A binder that covers nonpolar side chains on a protein surface also strips water from the backbone groups and charges around them, and those need new partners. That is the problem posed by this largely helical site on YiaG, a DNA-binding transcriptional regulator from Rhodocyclus tenuis, where leucines, isoleucines and prolines lie near lysine and arginine. The binder is a nanobody, and both chains are numbered sequentially, without an antibody numbering scheme. Every structure here is modelled, and every verdict on binding is a prediction from that model, not a measurement.

The target sequence, possibly one domain of the protein: MKSINAKTVSGADALALRREKKLNQAQFWGPIGVTQSGGSRYENGRNLPKPIRLLLAIAHGSEADSKKAVAQIRGEAS

The starting nanobody: QVQLVETGGGSVQAGDSLTLSCAASERNVFIIFMGWYRQVPGKEREPVAALITFADQTNYADSVEGRFTISRDNAKNTMYLRMSSLKPEDTAVYYCAAFLASKHDLVSLYWGQGTQVTVSS

Mutations always refer to the nanobody. Each trial is compared with the baseline, the best design so far.

Trial 1, F30->L/F33->T/F99->L, is predicted to boost binding. In CDR1, T33 keeps the phenylalanine's packing against target I32 and L55 and adds a hydrogen bond to the target's P31 backbone. L30 holds on to target R74 but loses I73, while L99 in CDR3 only grazes the surface where F99 packed. The nanobody's A50 and N59 now reach target G33, so shedding bulk may let it settle closer to that loop. All three mutations enter the baseline.

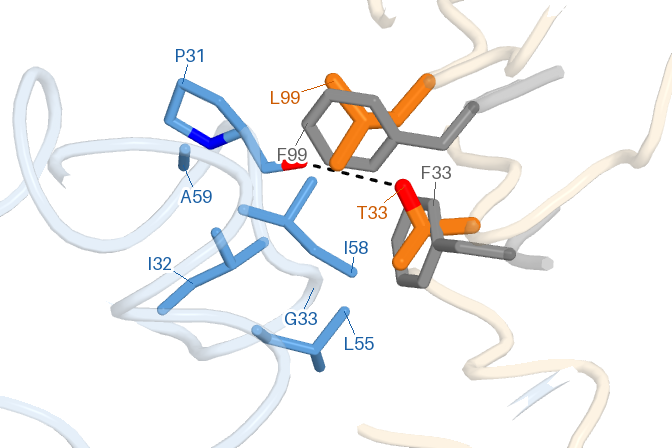
F33->T and F99->L near target P31, I32, L55 and I58, with old side chains gray, new ones orange and target residues blue, as in all the close-ups. These views use one predicted model apiece and draw its polar contacts as dashes; some don't hold up in repeat predictions, and the text doesn't count them.

In trial 2, I52->Q/S102->W is predicted to weaken binding severely. The nanobody's I52, in CDR2, rested on target L55, and S102 in CDR3 made a backbone hydrogen bond to target R74. The model cannot place the variant reliably, so there are no new contacts to read. A polar amide against leucine or an oversized tryptophan could be responsible, and neither is kept.

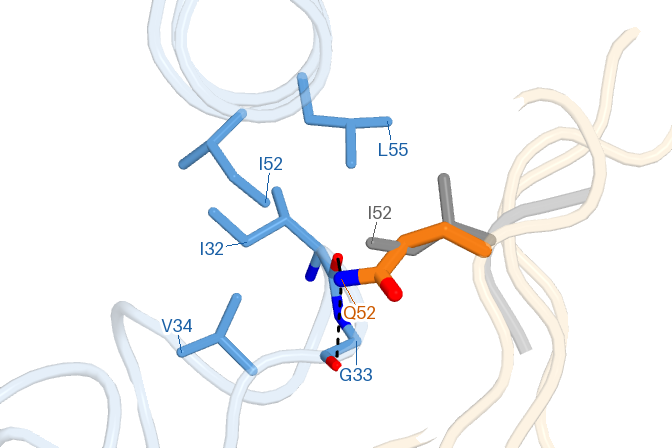
I52->Q beside target I32, G33, V34, I52 and L55.

Trial 3 makes I52->V/H104->G/L106->R, and computed binding goes down. V52 still meets target L55, and G104 in CDR3 brushes target K67 much as the histidine did. R106 only skims target E63, against which the leucine packed, and forms no salt bridge. Its positive charge may be unwelcome near K67. The baseline stands.

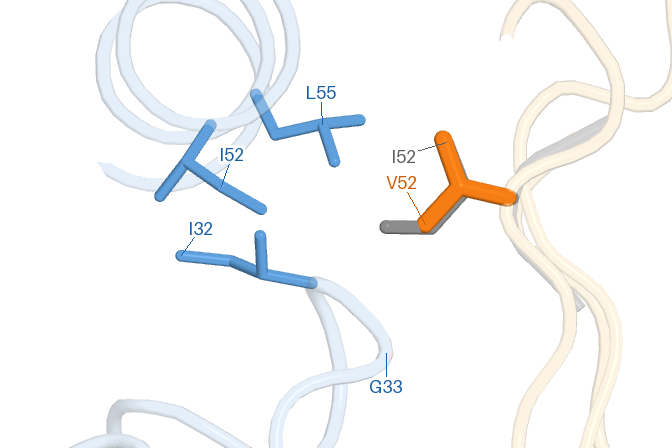
I52->V with target I32, G33, I52 and L55.

With T33->S/D105->G in trial 4, the modelled interface deteriorates sharply. Serine retains a hydroxyl, yet loses both the hydrogen bond to target P31 and the packing on target I32 and L55, which suggests that threonine's methyl group helps seat it. In CDR3, glycine gives up D105's salt bridge with target R74 and its packing on V70. Either loss could be costly, and both mutations are dropped.

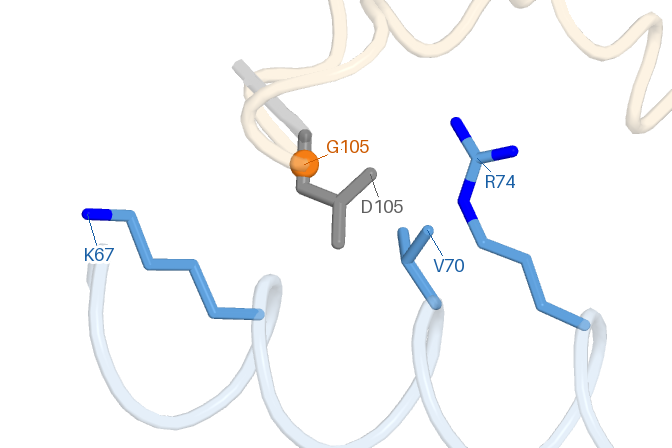
D105->G near target K67, V70 and R74.

The trial 5 variant, L30->Y/I52->L/L106->M, is predicted to bind more weakly. Y30 adds contact with target I73, and L52 reaches target G33 as well as L55. However, M106 finds no lasting partner where leucine met target E63, and the nanobody's A101 leaves target V70. The CDR3 losses may outweigh the gains elsewhere, and the baseline is unchanged.

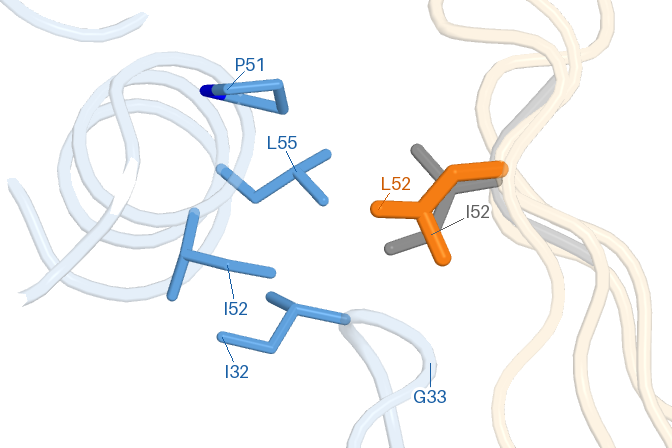
I52->L among target I32, G33, P51, I52 and L55.

Trial 6, V29->Y/S102->D/L106->D, is predicted to strengthen binding. D106 forms a salt bridge with target K67, despite lying near the like-charged E63. D102 preserves the backbone hydrogen bond to target R74, and position 29 in CDR1 has no persistent contact before or after. A more acidic CDR3 plausibly suits this basic stretch of helix, enough to offset T33 losing its hydrogen bond and its contact with target I32. All three are carried forward.

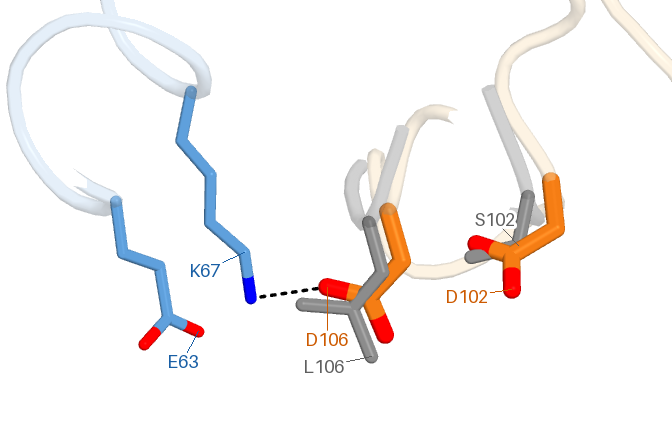
L106->D and S102->D, shown with target E63 and K67.

For N59->R/L99->V/D106->E, in trial 7, computed binding falls. In CDR2, R59 trades asparagine's hydrogen bond to the target's G33 backbone for one to Y42 and packing on V34. V99 loses leucine's faint touch on target I58. E106 keeps the charge but loses the bridge to target K67 while remaining near E63, so side-chain length seems to matter as well as charge. None is retained.

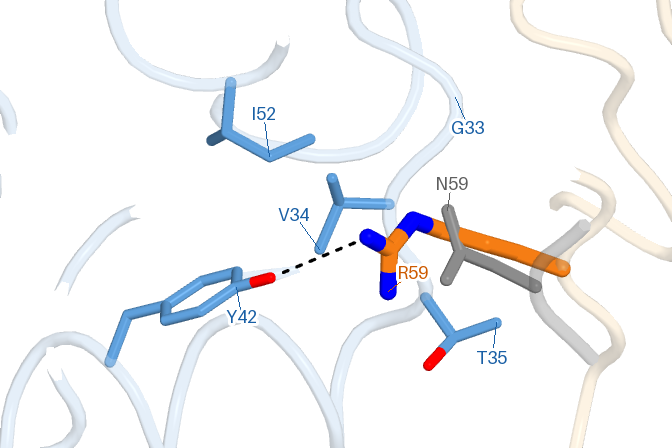
N59->R near target G33, V34, T35, Y42 and I52.

Trial 8 introduces I32->F/Q57->M, and the modelled interface improves. In CDR1, the nanobody's isoleucine packed only on target I58, whereas F32 spans target L55, I58, V70 and I73. In CDR2, M57 lies against target P51 and I52, where glutamine made only glancing contact. The nanobody's T33 also recovers its hydrogen bond to target P31. Both new side chains cover hydrophobic surface, a likely source of the gain, and both join the baseline.

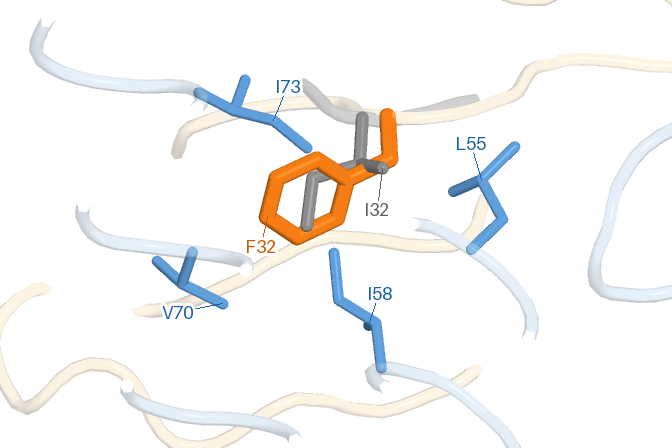
I32->F with target L55, I58, V70 and I73.

In trial 9, F32->Y/I52->V/D106->K is predicted to diminish binding. Y32 loses target V70, perhaps because its hydroxyl fits poorly among aliphatic side chains, while V52 stays on target L55. K106 replaces the salt bridge to target K67 with a like charge and makes no stable contact, echoing the earlier arginine. The nanobody's L30 and D105 also lose packing. The baseline holds.

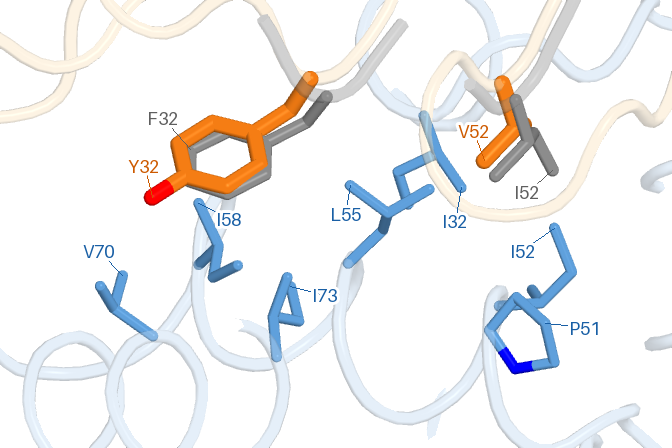
F32->Y and I52->V near target L55, I58, V70 and I73.

Computed binding drops with A55->Q/L109->Y in trial 10. Q55 in CDR2 touches target P51 and Y109 in CDR3 touches target P31, just as their smaller predecessors did. Meanwhile, the nanobody's framework P47 loses target G30 and T35, and its M57 loses target P51. The added bulk may shift the nanobody without winning either residue a new partner, and the pair is discarded.

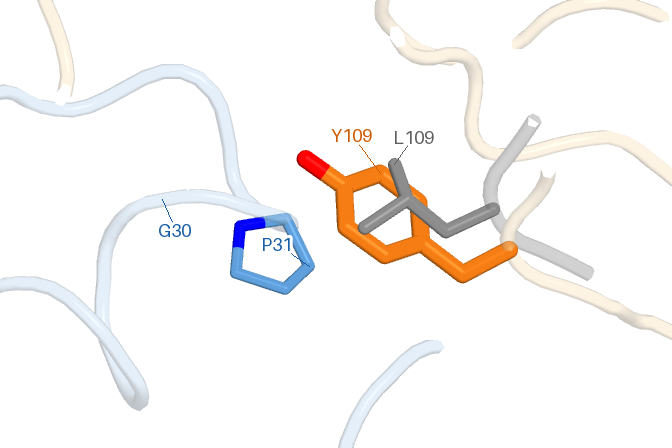
L109->Y beside target G30 and P31.

Trial 11, L30->F/F54->I/L109->I, is predicted to weaken binding. F30 extends to target I73 and A77, I54 in CDR2 keeps the ring's contacts with target P51, L55 and I73, and I109 stays on target P31. The losses are nearby: the nanobody's I52 moves off target L55, and M57 leaves target P51 and I52. A branched side chain at 54 may support CDR2 less well than a flat ring. The baseline remains.

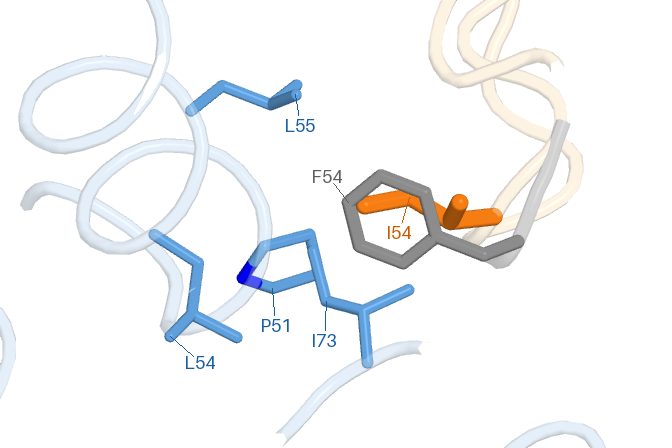
F54->I with target P51, L54, L55 and I73.

The modelled interface deteriorates with L30->P/F54->Y/L109->F in trial 12. Y54 preserves phenylalanine's packing and adds a hydrogen bond to the target's P51 backbone, while F109 still meets target P31. P30, however, hardly reaches target R74, and the nanobody's P47 loses target G30. Proline may also constrain CDR1. Whatever the new hydrogen bond offers, it does not rescue the combination, which is set aside.

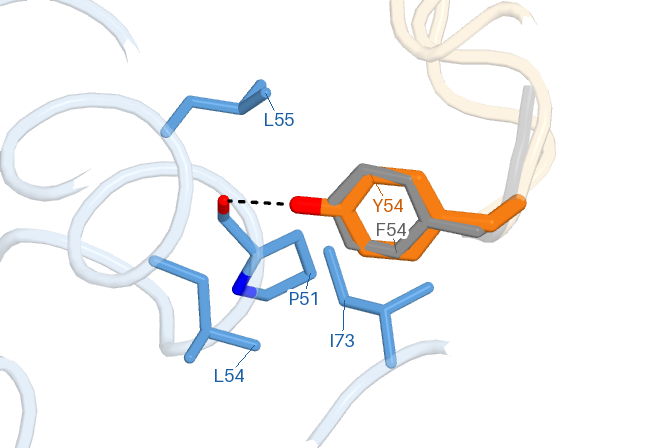
F54->Y next to target P51, L54, L55 and I73.

Trial 13 pairs L30->V/F54->W and is predicted to bind more weakly. The shorter V30 only brushes target R74. W54 keeps target P51 and I73 but exchanges target L55 for L54, suggesting that the larger ring sits differently on the helix. Neither replaces the baseline residue.

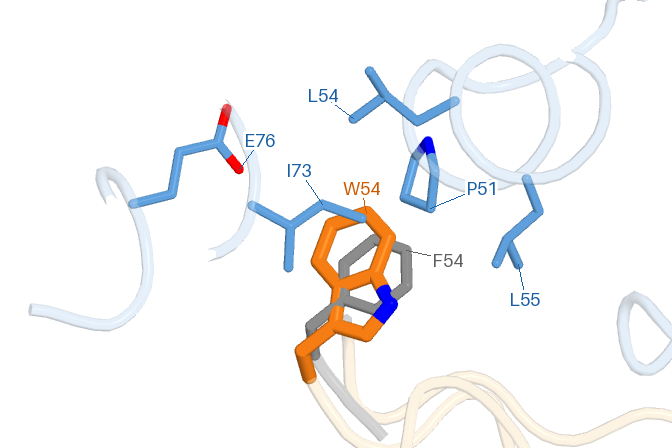
F54->W among target P51, L54, L55, I73 and E76.

In trial 14, F32->W/F54->Y/N59->L is predicted to diminish binding drastically. No dependable pose emerges, so any explanation rests on the old contacts. Tryptophan may be too large for the patch F32 occupied, and leucine's side chain cannot make N59's hydrogen bond to target G33. Y54 was compatible with a defined pose in trial 12, making it an unlikely sole cause here. All three are dropped.

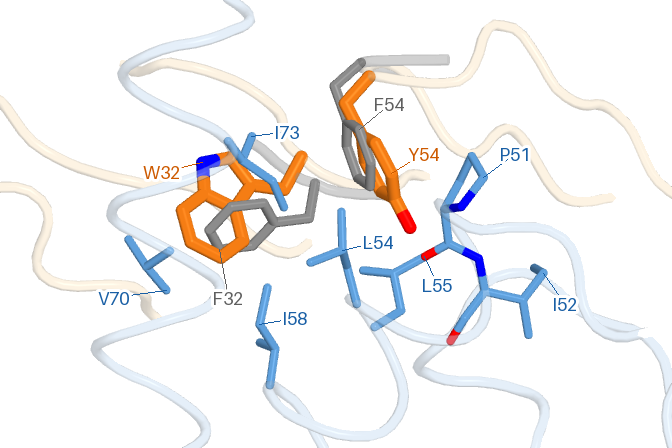
F32->W and F54->Y, laid onto the baseline's pose, near target P51, L55, I58, V70 and I73.

With F54->Y/L99->T in trial 15, computed binding goes down steeply. Y54 again bonds to the target's P51 backbone, and T99 bonds to that of P31. Lost are L99's light contacts with target L55 and I58, along with T33's packing on target L55. These changes do not readily explain so large a fall, though burying hydroxyls may cost more than the new bonds repay. The baseline is kept.

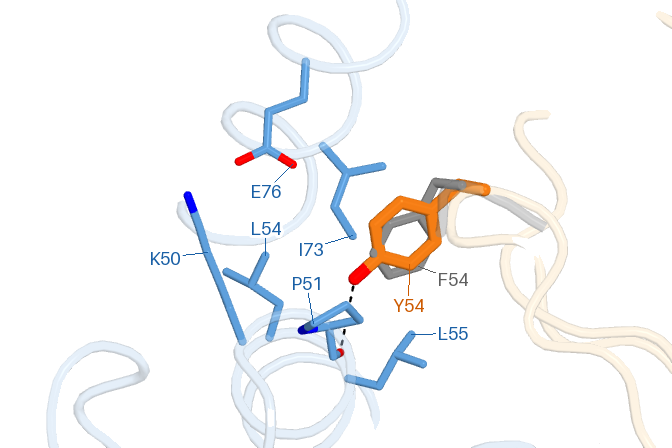
F54->Y with target K50, P51, L54, L55, I73 and E76.

Trial 16, N59->G/D105->Q, is predicted to weaken binding. G59 loses the hydrogen bond to target G33 and the packing on V34. Neutral Q105 gives up the salt bridge with target R74 and the contact with V70, and neighboring D106 loses its bridge to target K67 too. As with glycine at 105, removing the acid appears to loosen CDR3's hold. Neither mutation is adopted.

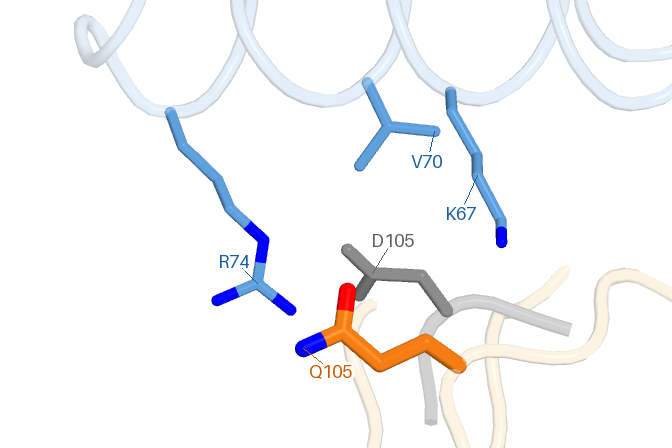
D105->Q beside target K67, V70 and R74.

The best design is the one from trial 8, carrying V29->Y/F30->L/I32->F/F33->T/Q57->M/F99->L/S102->D/L106->D. Its interface is modelled with confidence, and it is predicted to bind far more tightly than the starting nanobody.

Its sequence: QVQLVETGGGSVQAGDSLTLSCAASERNYLIFTMGWYRQVPGKEREPVAALITFADMTNYADSVEGRFTISRDNAKNTMYLRMSSLKPEDTAVYYCAALLADKHDDVSLYWGQGTQVTVSS

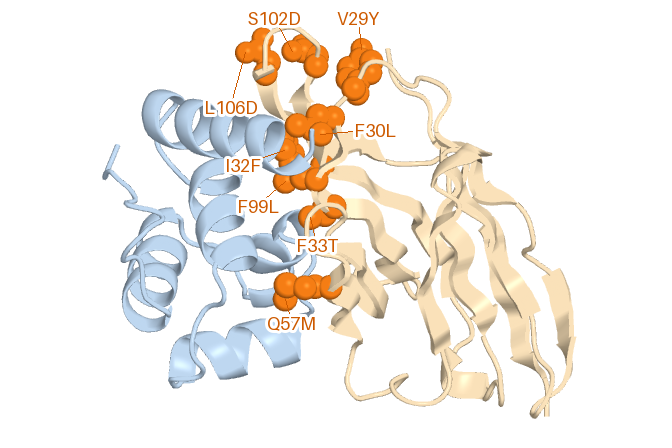
The whole final complex, with the target pale blue, the nanobody pale orange and side chains that differ from the start as orange spheres.

Since every trial changes several residues, what this target wants is inferred from combinations. The predictions favor a nonpolar core: nanobody F32 across target L55, I58, V70 and I73, with nanobody I52, F54 and M57 covering target P51, I52 and L55 between them. Leucines at nanobody positions 30, 99 and 109 are favored over the alternatives tried.

Around that core, the predictions favor compact polar side chains that meet the target's backbone, with nanobody T33 bonding to target P31 and N59 to target G33. The framework contributes too, through Y37 and P47 near target G30 and a salt bridge from D62 to target R41. CDR3 does best when acidic, with D105 paired to target R74 and the short D106 to target K67.

On the nanobody, the predictions argue against a positive charge at 106, a neutral residue at 105, tryptophan or tyrosine at 32 and 54, and a polar side chain at 52 or 99. An extra hydrogen bond or a larger side chain is not enough when the existing packing and salt bridges suffer.